The binder covers a compact surface on a LuxR family transcriptional regulator from Alcaligenaceae, made up mostly of two helices and the short loop that joins them. One helix is largely nonpolar where the binder meets it, while the other displays a mix of charged, polar and aromatic side chains.

Target sequence: MQRPSAPTELAELAGTPPAAPPKPLSQRERTCLHWAAVGKTSWETSLILGVSEHTVNFHLKNACRKLGVRTRRAAVVAALQRGVLGPLTDAPAPHS

The starting binder is an antibody Fv: VH: QVQLQESGPGLVKPSQTLSLTCTVSAYSITSGSQWNWIRQHPGKGLEWIGYITPLGLTNYNPSLKSRVTISRDTSKNQFSLKLSSVTAADTAVYYCARLDLRKGELSWGQGTTLTVSS VL: DIQMTQSPSSLSASVGDRVTITCRASQNIDRDLAWYQQKPGKVPKPLIYSASKLESGVPSRFSGSGSGTDFTLTISSLQPEDVATYFCHQNIYSPHTFGAGTKLELK

This is the structural model for those sequences.
């Protein structure tokens, strides 16, 4: 399993995530990932959303896990490739 | 230290709207915090009602969402709870609380007892 | 919804006893758990944040541990003023949820 077949290994080397995750991203995970994609820190995101910094970090960690990647930069790329983020703006509609 | 004080009627009749106000001292409600309402039923545990953020975003407990409105008045440094169509089941001590965004920790108000009785 | 299961629901202990209270979350919440103390007739007061960090002014006999789903509040040597109900709390998931509480009494 450490050395998959050539097609799978090439996809991993090119940065393509593994097969689709079993669960979709939650709305909170998508929202936190949106702000990461536009360049906000977790603290800045926490101020925007009015949730604790720990909450932001928790959801970003879960998003990485669901997308099969190890970094939030890779998670942003994977999410954009799968079309699960909306248009990237500095001010998405407030949730309520 | 931030200080929070609830105010409201104490007694409300069934089917009326409960209205409570939290006055915040020594800290601006527009600063980075989360402003919560929590209640404690007699002899029972704590139930989160919802919050409002400094930007005015709200989040409500789904069990109460159809009856709850949380709002703010930044000029008075206050935030408020309205709970419509109350019944005896809404009798509780109501707390406002500030969630610190770094710690994820609540600072609690003094609590105000609200009784729903005919 | 995340259920926060506290145990025991009540206990009696003597001054000087080591007291342990547990809280189990129905899903992983990492270390994002807080503990509150509510003395009879009083408002809740913060004790522990981030599972193990002691709030300012809280006696060092209080400690917290755990991560993921299983968390523990420990009082190393019970004092009379520790008579209270203790609640755990998570605010990672909406709705925010509390444990049902543990009522601690003196023998």
């Amino acid at each position: 399993m450490q050395r998959p077949s050539a097609p799978t290994e090439l996809a991993e080397l090119a940065g393509t995530p593994p097969a689709a995750p079993p669960k979709p991203l939650s709305q909170r995970e998508r929202t936190c990932l949106h702000w990461a994609a536009v360049g906000k820190t977790s603290w800045e995101t926490s101020l925007i959303l009015g949730v604790s910094e720990h909450t932001v970090n928790f959801h970003l960690k879960n998003a990485c896990r669901k997308l099969g990647v190890r970094t939030r930069r890779a998670a942003v790329v994977a999410a954009l490739q799968r079309g699960v983020l909306g248009p990237l703006t500095d001010a998405p509609a407030p949730h309520s | 230290q931030v200080q929070l004080q609830e105010s409201g009627p104490g007694l409300v009749k069934p089917s009326q709207t409960l209205s409570l106000t939290c006055t915040v001292s020594a800290y601006s409600i527009t600063s980075g915090s989360q402003w919560n309402w929590i209640r404690q039923h007699p002899g029972k545990g704590l139930e989160w009602i919802g919050y409002i953020t400094p930007l005015g975003l709200t989040n409500y407990n789904p069990s109460l969402k159809s009856r709850v409105t949380i709002s703010r008045d930044t000029s008075k440094n206050q935030f408020s709870l309205k709970l419509s169509s109350v019944t005896a089941a809404d009798t509780a001590v109501y707390y406002c609380a500030r969630l610190d965004l770094r710690k994820g920790e609540l600072s609690w108000g003094q609590g105000t007892t609200l009784t729903v009785s005919s | 919804d995340i259920q926060m299961t506290q145990s025991p629901s009540s206990l009696s202990a003597s001054v000087g006893d080591r007291v342990t209270i547990t809280c189990r979350a129905s899903q992983n919440i990492d270390r994002d758990l807080a503990w509150y103390q509510q003395k009879p007739g009083k408002v809740p007061k913060p004790l522990i944040y981030s599972a193990s960090k002691l709030e300012s002014g809280v006696p060092s006999r209080f400690s917290g541990s755990g991560s993921g789903t299983d968390f523990t509040l420990t009082i190393s040597s019970l004092q009379p003023e520790d008579v209270a109900t203790y609640f755990c709390h998570q605010n990672i998931y909406s709705p925010h949820t509390f444990g049902a509480g543990t009522k601690l009494e003196l023998k």

Binder residues carry H: for the heavy chain or L: for the light chain, and are numbered sequentially along each chain, without an antibody numbering scheme. Residues with no prefix belong to the target. Every structure and every effect on binding here is computed, not measured.

In the starting model, H:Leu101 in CDR-H3 lies against Trp43, Leu47 and the connecting loop, and its neighbour H:Arg102 forms a salt bridge with Glu53. The light chain covers the helix bearing His54, Phe58 and Lys61. Each mutant is built on, and compared with, the best design so far, called the baseline.

H:P54H, in CDR-H2, leaves predicted binding about where it was. The proline has no lasting contact with the target, whereas the histidine rests against Leu47 and hydrogen-bonds to its backbone. Elsewhere, L:Asn91 gains a hydrogen bond to Ser52, but H:Tyr51 loses its bond to Arg28 and H:Leu101 comes away from Leu47. The gains and losses may simply cancel, and the proline stays.

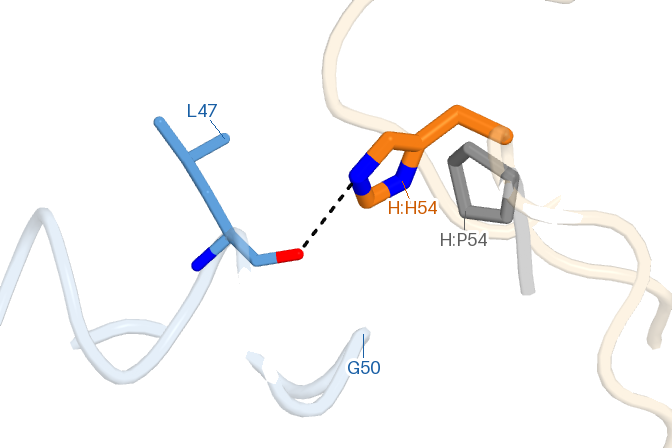
H:P54H beside target Leu47 and Gly50, with the old side chain in gray, the new one in orange and the target's residues in blue. These views use one predicted model apiece and draw its polar contacts as dashes; the discussion ignores those that don't recur across predictions.

H:R102H, in CDR-H3, is predicted to weaken binding greatly. Besides pairing with Glu53, the arginine lies against Trp43 and uses its backbone to hydrogen-bond with His54. With histidine there is no reliable bound structure to inspect. A likely cause is that this shorter, mostly neutral side chain cannot stand in for arginine in the salt bridge. The baseline is unchanged.

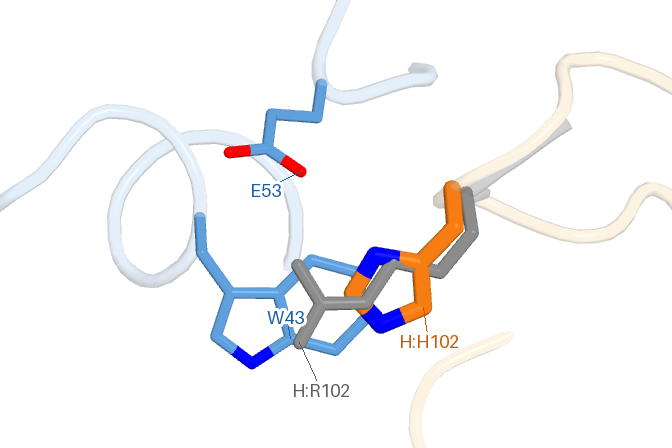
H:R102H with target Trp43 and Glu53.

With L:I29W, in CDR-L1, the modelled interaction gets much weaker. Isoleucine only grazes Phe58, and tryptophan actually packs against it, so the contacts do not explain the loss. This position often points inward to support the loop, and a bulky ring might disturb that support. Isoleucine is kept.

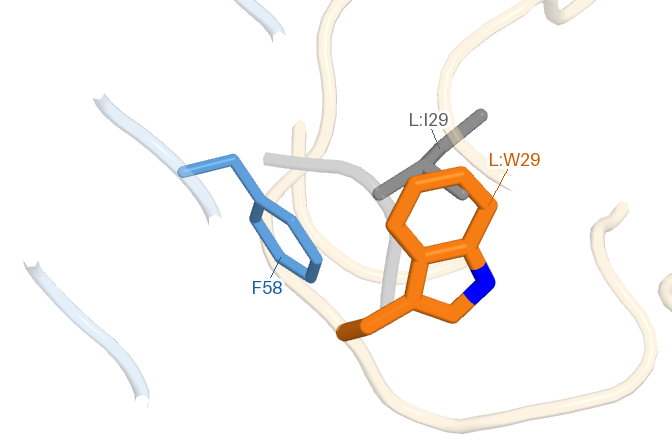
L:I29W near target Phe58, with the old binder superimposed on the new pose.

The CDR-H3 substitution H:R102L is expected to reduce affinity sharply. Where arginine engages Trp43, Glu53 and His54, the leucine mutant cannot be placed on the target with any confidence. Leucine could in principle pack against a tryptophan, but it offers nothing to a glutamate. Together with the histidine result, this suggests that the site needs arginine's reach and positive charge, and arginine remains.

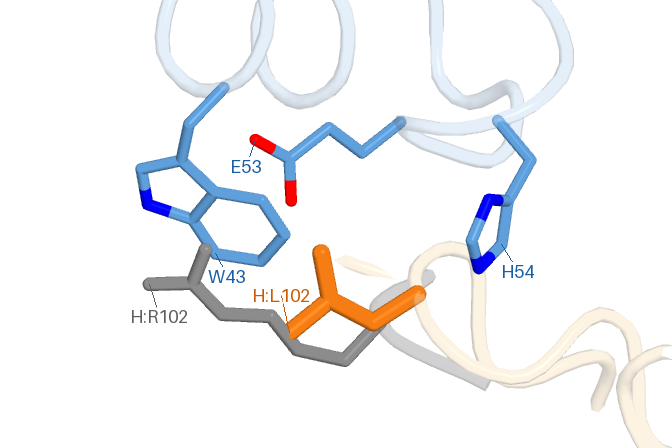
H:R102L laid onto the earlier design's pose, with target Trp43, Glu53 and His54.

L:N91D, in CDR-L3, is predicted to strengthen binding. The asparagine only brushes Ser52 and Thr55. Aspartate hydrogen-bonds to Ser52 and His54, packs against His54 and adds a backbone hydrogen bond to Thr55. The two side chains are nearly the same size, so the gain probably comes from the carboxylate. It is a strong hydrogen-bond acceptor, and here it sits at the start of a helix, where negative charge tends to be welcome. This mutant becomes the baseline.

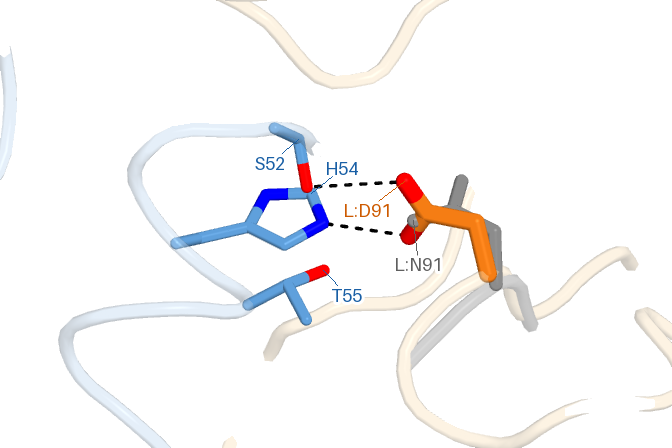
L:N91D with target Ser52, His54 and Thr55.

Expected affinity hardly moves with L:N28L, in CDR-L1. Asparagine and leucine both just skim Phe58. The position seems too peripheral for a more hydrophobic side chain to pay off, and the substitution is not carried forward.

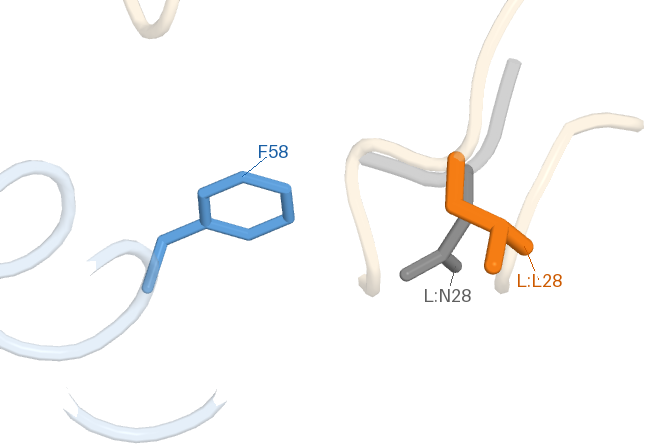
L:N28L and target Phe58.

H:N59S, in CDR-H2, makes no real difference to the modelled interaction. Asparagine has glancing contact with Arg28 and Ser96, and the shorter serine makes no consistent contact at all. Those light touches apparently contribute little. The baseline keeps its asparagine.

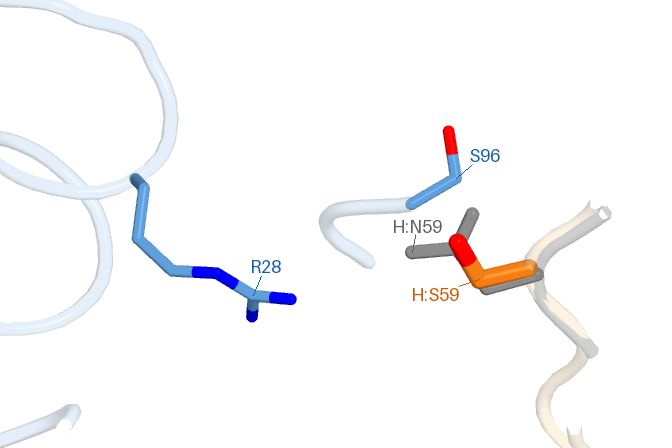
H:N59S with target Arg28 and Ser96.

The CDR-L1 substitution L:D32G is expected to enhance affinity. Aspartate packs against His54, which glycine scarcely reaches. Elsewhere, H:Leu57 gains contact with His95, while L:Ile92 loses its backbone hydrogen bond to His59 and L:Tyr93 stops packing on that residue. These contacts offer no obvious reason for a gain. One possibility is that, with L:Asp91 now engaging His54, another carboxylate nearby is costly through charge repulsion or burial. Glycine may also let the loop relax. The baseline now carries both L:N91D and L:D32G.

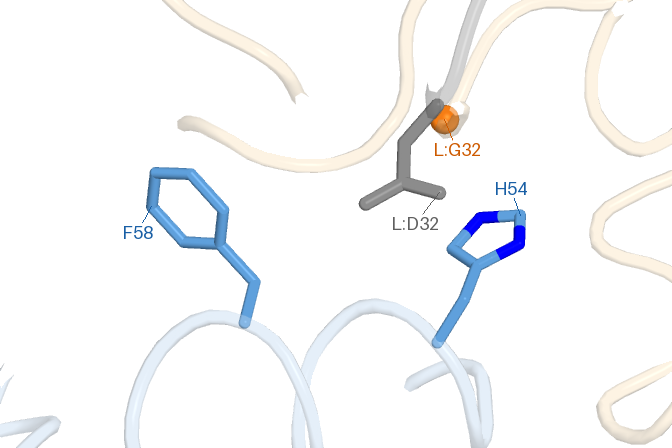
L:D32G with target His54 and Phe58.

When L:D91N restores the original CDR-L3 residue, the modelled interaction gets weaker. Asparagine keeps the hydrogen bond to Ser52 but gives up aspartate's contacts with His54 and Thr55. The backbone of L:Gly32 picks up a bond to His54, and H:Leu57 leaves His95. The reversal suggests that the carboxylate still matters once L:Asp32 is gone, and L:Asp91 stays.

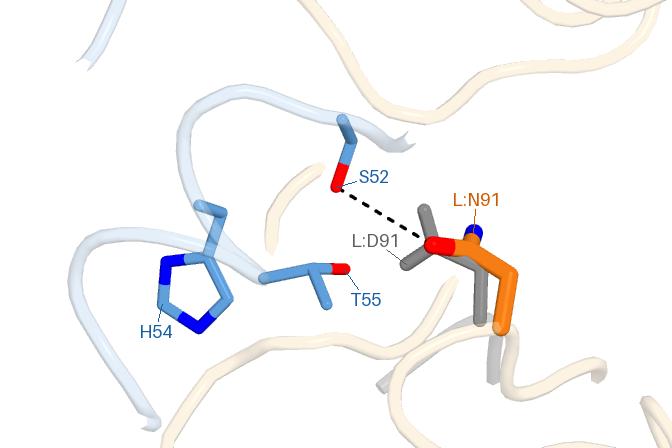
L:D91N with target Ser52, His54 and Thr55.

H:G32R, in CDR-H1, is predicted to bind about as well as the baseline. Glycine is only just in reach of Leu47, while arginine lays its long side chain against Trp43 and Leu47. L:Ile92 also regains its backbone bond to His59, and H:Leu57 loses His95. The added packing may be too exposed to repay the cost of ordering a flexible side chain. Glycine is retained.

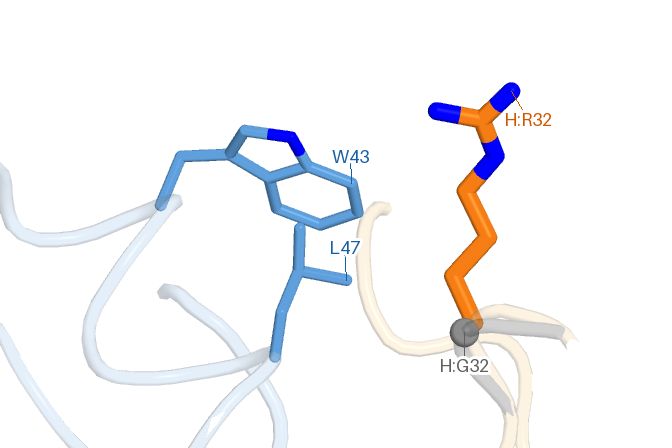
H:G32R beside target Trp43 and Leu47.

For L:D30Y, in CDR-L1, the prediction is far weaker binding. Aspartate both packs against Phe58 and forms a salt bridge with Lys61. Tyrosine preserves the packing but not the salt bridge, which points to the charge pair as the valuable part, although the extra bulk may also hurt. The aspartate stays.

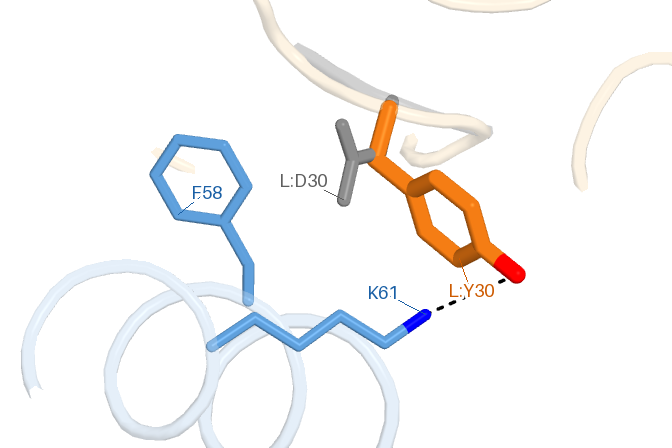
L:D30Y with target Phe58 and Lys61.

L:Y93F, in CDR-L3, leaves expected affinity essentially unchanged. Either ring sits against Phe58, and in the mutant L:Ile92 recovers its backbone bond to His59 without a clear benefit. The tyrosine hydroxyl appears dispensable, but removing it gains nothing, so the baseline stands.

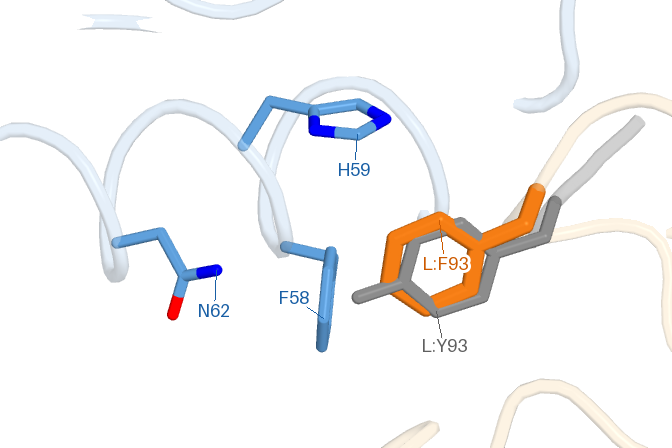
L:Y93F with target Phe58, His59 and Asn62.

With H:T58R, in CDR-H2, the modelled interaction holds roughly steady. Threonine makes only faint contact with His95, and arginine finds no stable partner. Next door, H:Leu57 trades His95 for Leu49. His95 lies near the very end of the target chain and is probably mobile, which may be why contacts here come and go so readily. Threonine is kept.

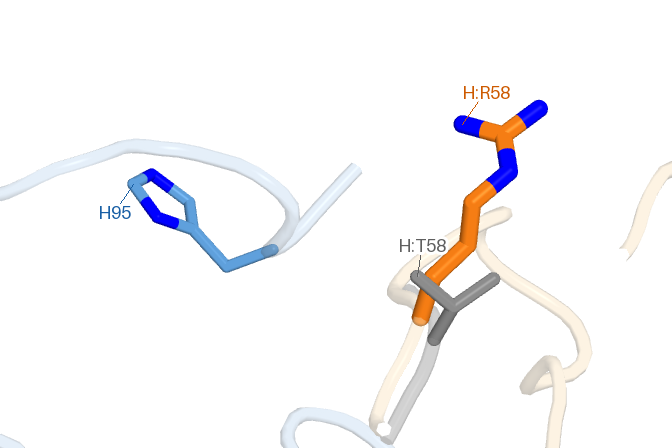
H:T58R and target His95.

L:D91Y, in CDR-L3, is expected to reduce affinity by a wide margin. Tyrosine leans on Ser52 but reproduces none of aspartate's hydrogen bonds to Ser52, His54 and Thr55. A new bond from L:Asp30 to His54 does not make up the difference. A large neutral ring seems a poor match for this small polar site, and the mutant is set aside.

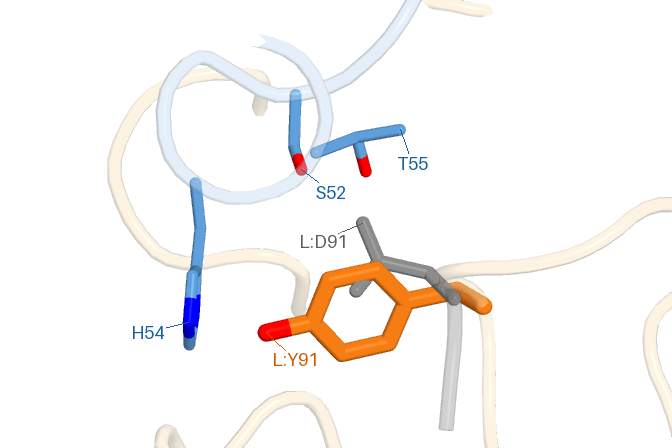
L:D91Y with target Ser52, His54 and Thr55.

The CDR-H1 substitution H:G32P has little effect on predicted binding. Proline packs against Trp43 and Leu47, where glycine merely grazes Leu47. In exchange, H:Tyr51 loses its hydrogen bond to Arg28, H:Leu55 leaves Ile48 and H:Leu101 leaves Leu47. As with arginine at this position, extra contact with the nonpolar helix brings no net gain, and glycine remains.

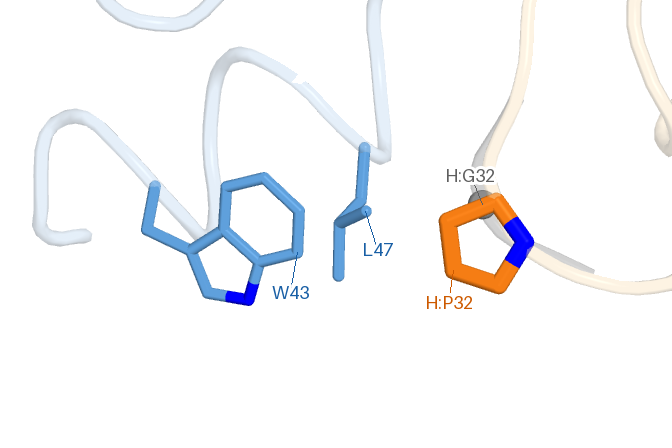
H:G32P beside target Trp43 and Leu47.

L:D91L, in CDR-L3, is predicted to weaken binding severely. Aspartate is anchored to Ser52, His54 and Thr55, whereas the leucine mutant yields no trustworthy arrangement of the complex. Leucine branches much as aspartate does, but its side chain cannot hydrogen-bond, so shape alone is apparently not enough. The baseline keeps aspartate.

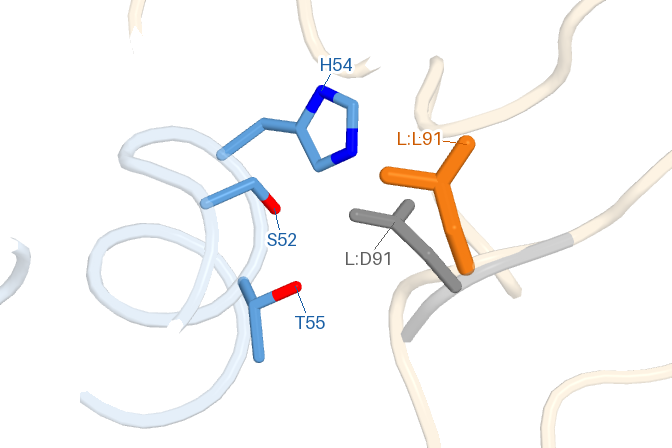
L:D91L laid onto the earlier design's pose, with target Ser52, His54 and Thr55.

The best design overall carries the light-chain substitutions L:N91D and L:D32G. It is predicted to bind far more strongly than the starting Fv, and its interface is modelled with confidence.

Final sequence: VH: QVQLQESGPGLVKPSQTLSLTCTVSAYSITSGSQWNWIRQHPGKGLEWIGYITPLGLTNYNPSLKSRVTISRDTSKNQFSLKLSSVTAADTAVYYCARLDLRKGELSWGQGTTLTVSS VL: DIQMTQSPSSLSASVGDRVTITCRASQNIDRGLAWYQQKPGKVPKPLIYSASKLESGVPSRFSGSGSGTDFTLTISSLQPEDVATYFCHQDIYSPHTFGAGTKLELK

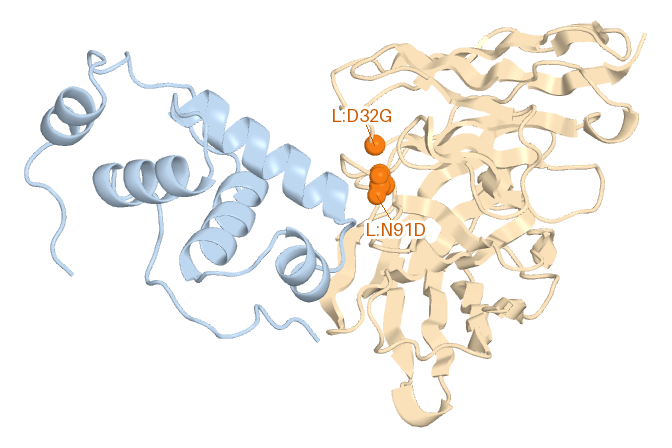
The whole final complex, with the target in pale blue, the binder in pale orange and the side chains that differ from the start as orange spheres.

On this target, the predictions favor a binder that places charges precisely along the helix running from Glu53 to Lys61. They call for the long, positive H:Arg102 opposite Glu53, the acidic L:Asp30 opposite Lys61, and the small carboxylate of L:Asp91 among Ser52, His54 and Thr55. With that carboxylate in place, glycine is preferred to another aspartate at L:32. Nonpolar packing surrounds these charges. H:Leu101 lies on Trp43, Leu47 and the connecting loop, and L:Ile92 on His54, Thr55 and Phe58, though neither is tested by substitution. Tyrosine and phenylalanine serve about equally at L:93, against Phe58.

The changes to avoid are neutral replacements for the three charged residues, above all aromatic or hydrophobic ones, and a bulky ring at L:29. The substitutions tried around the rim, at H:32, H:54, H:58, H:59 and L:28, are tolerated but bring no predicted gain, even when they add contact. In these models, matching the target's charges and hydrogen-bonding groups counts for more than touching more of its surface.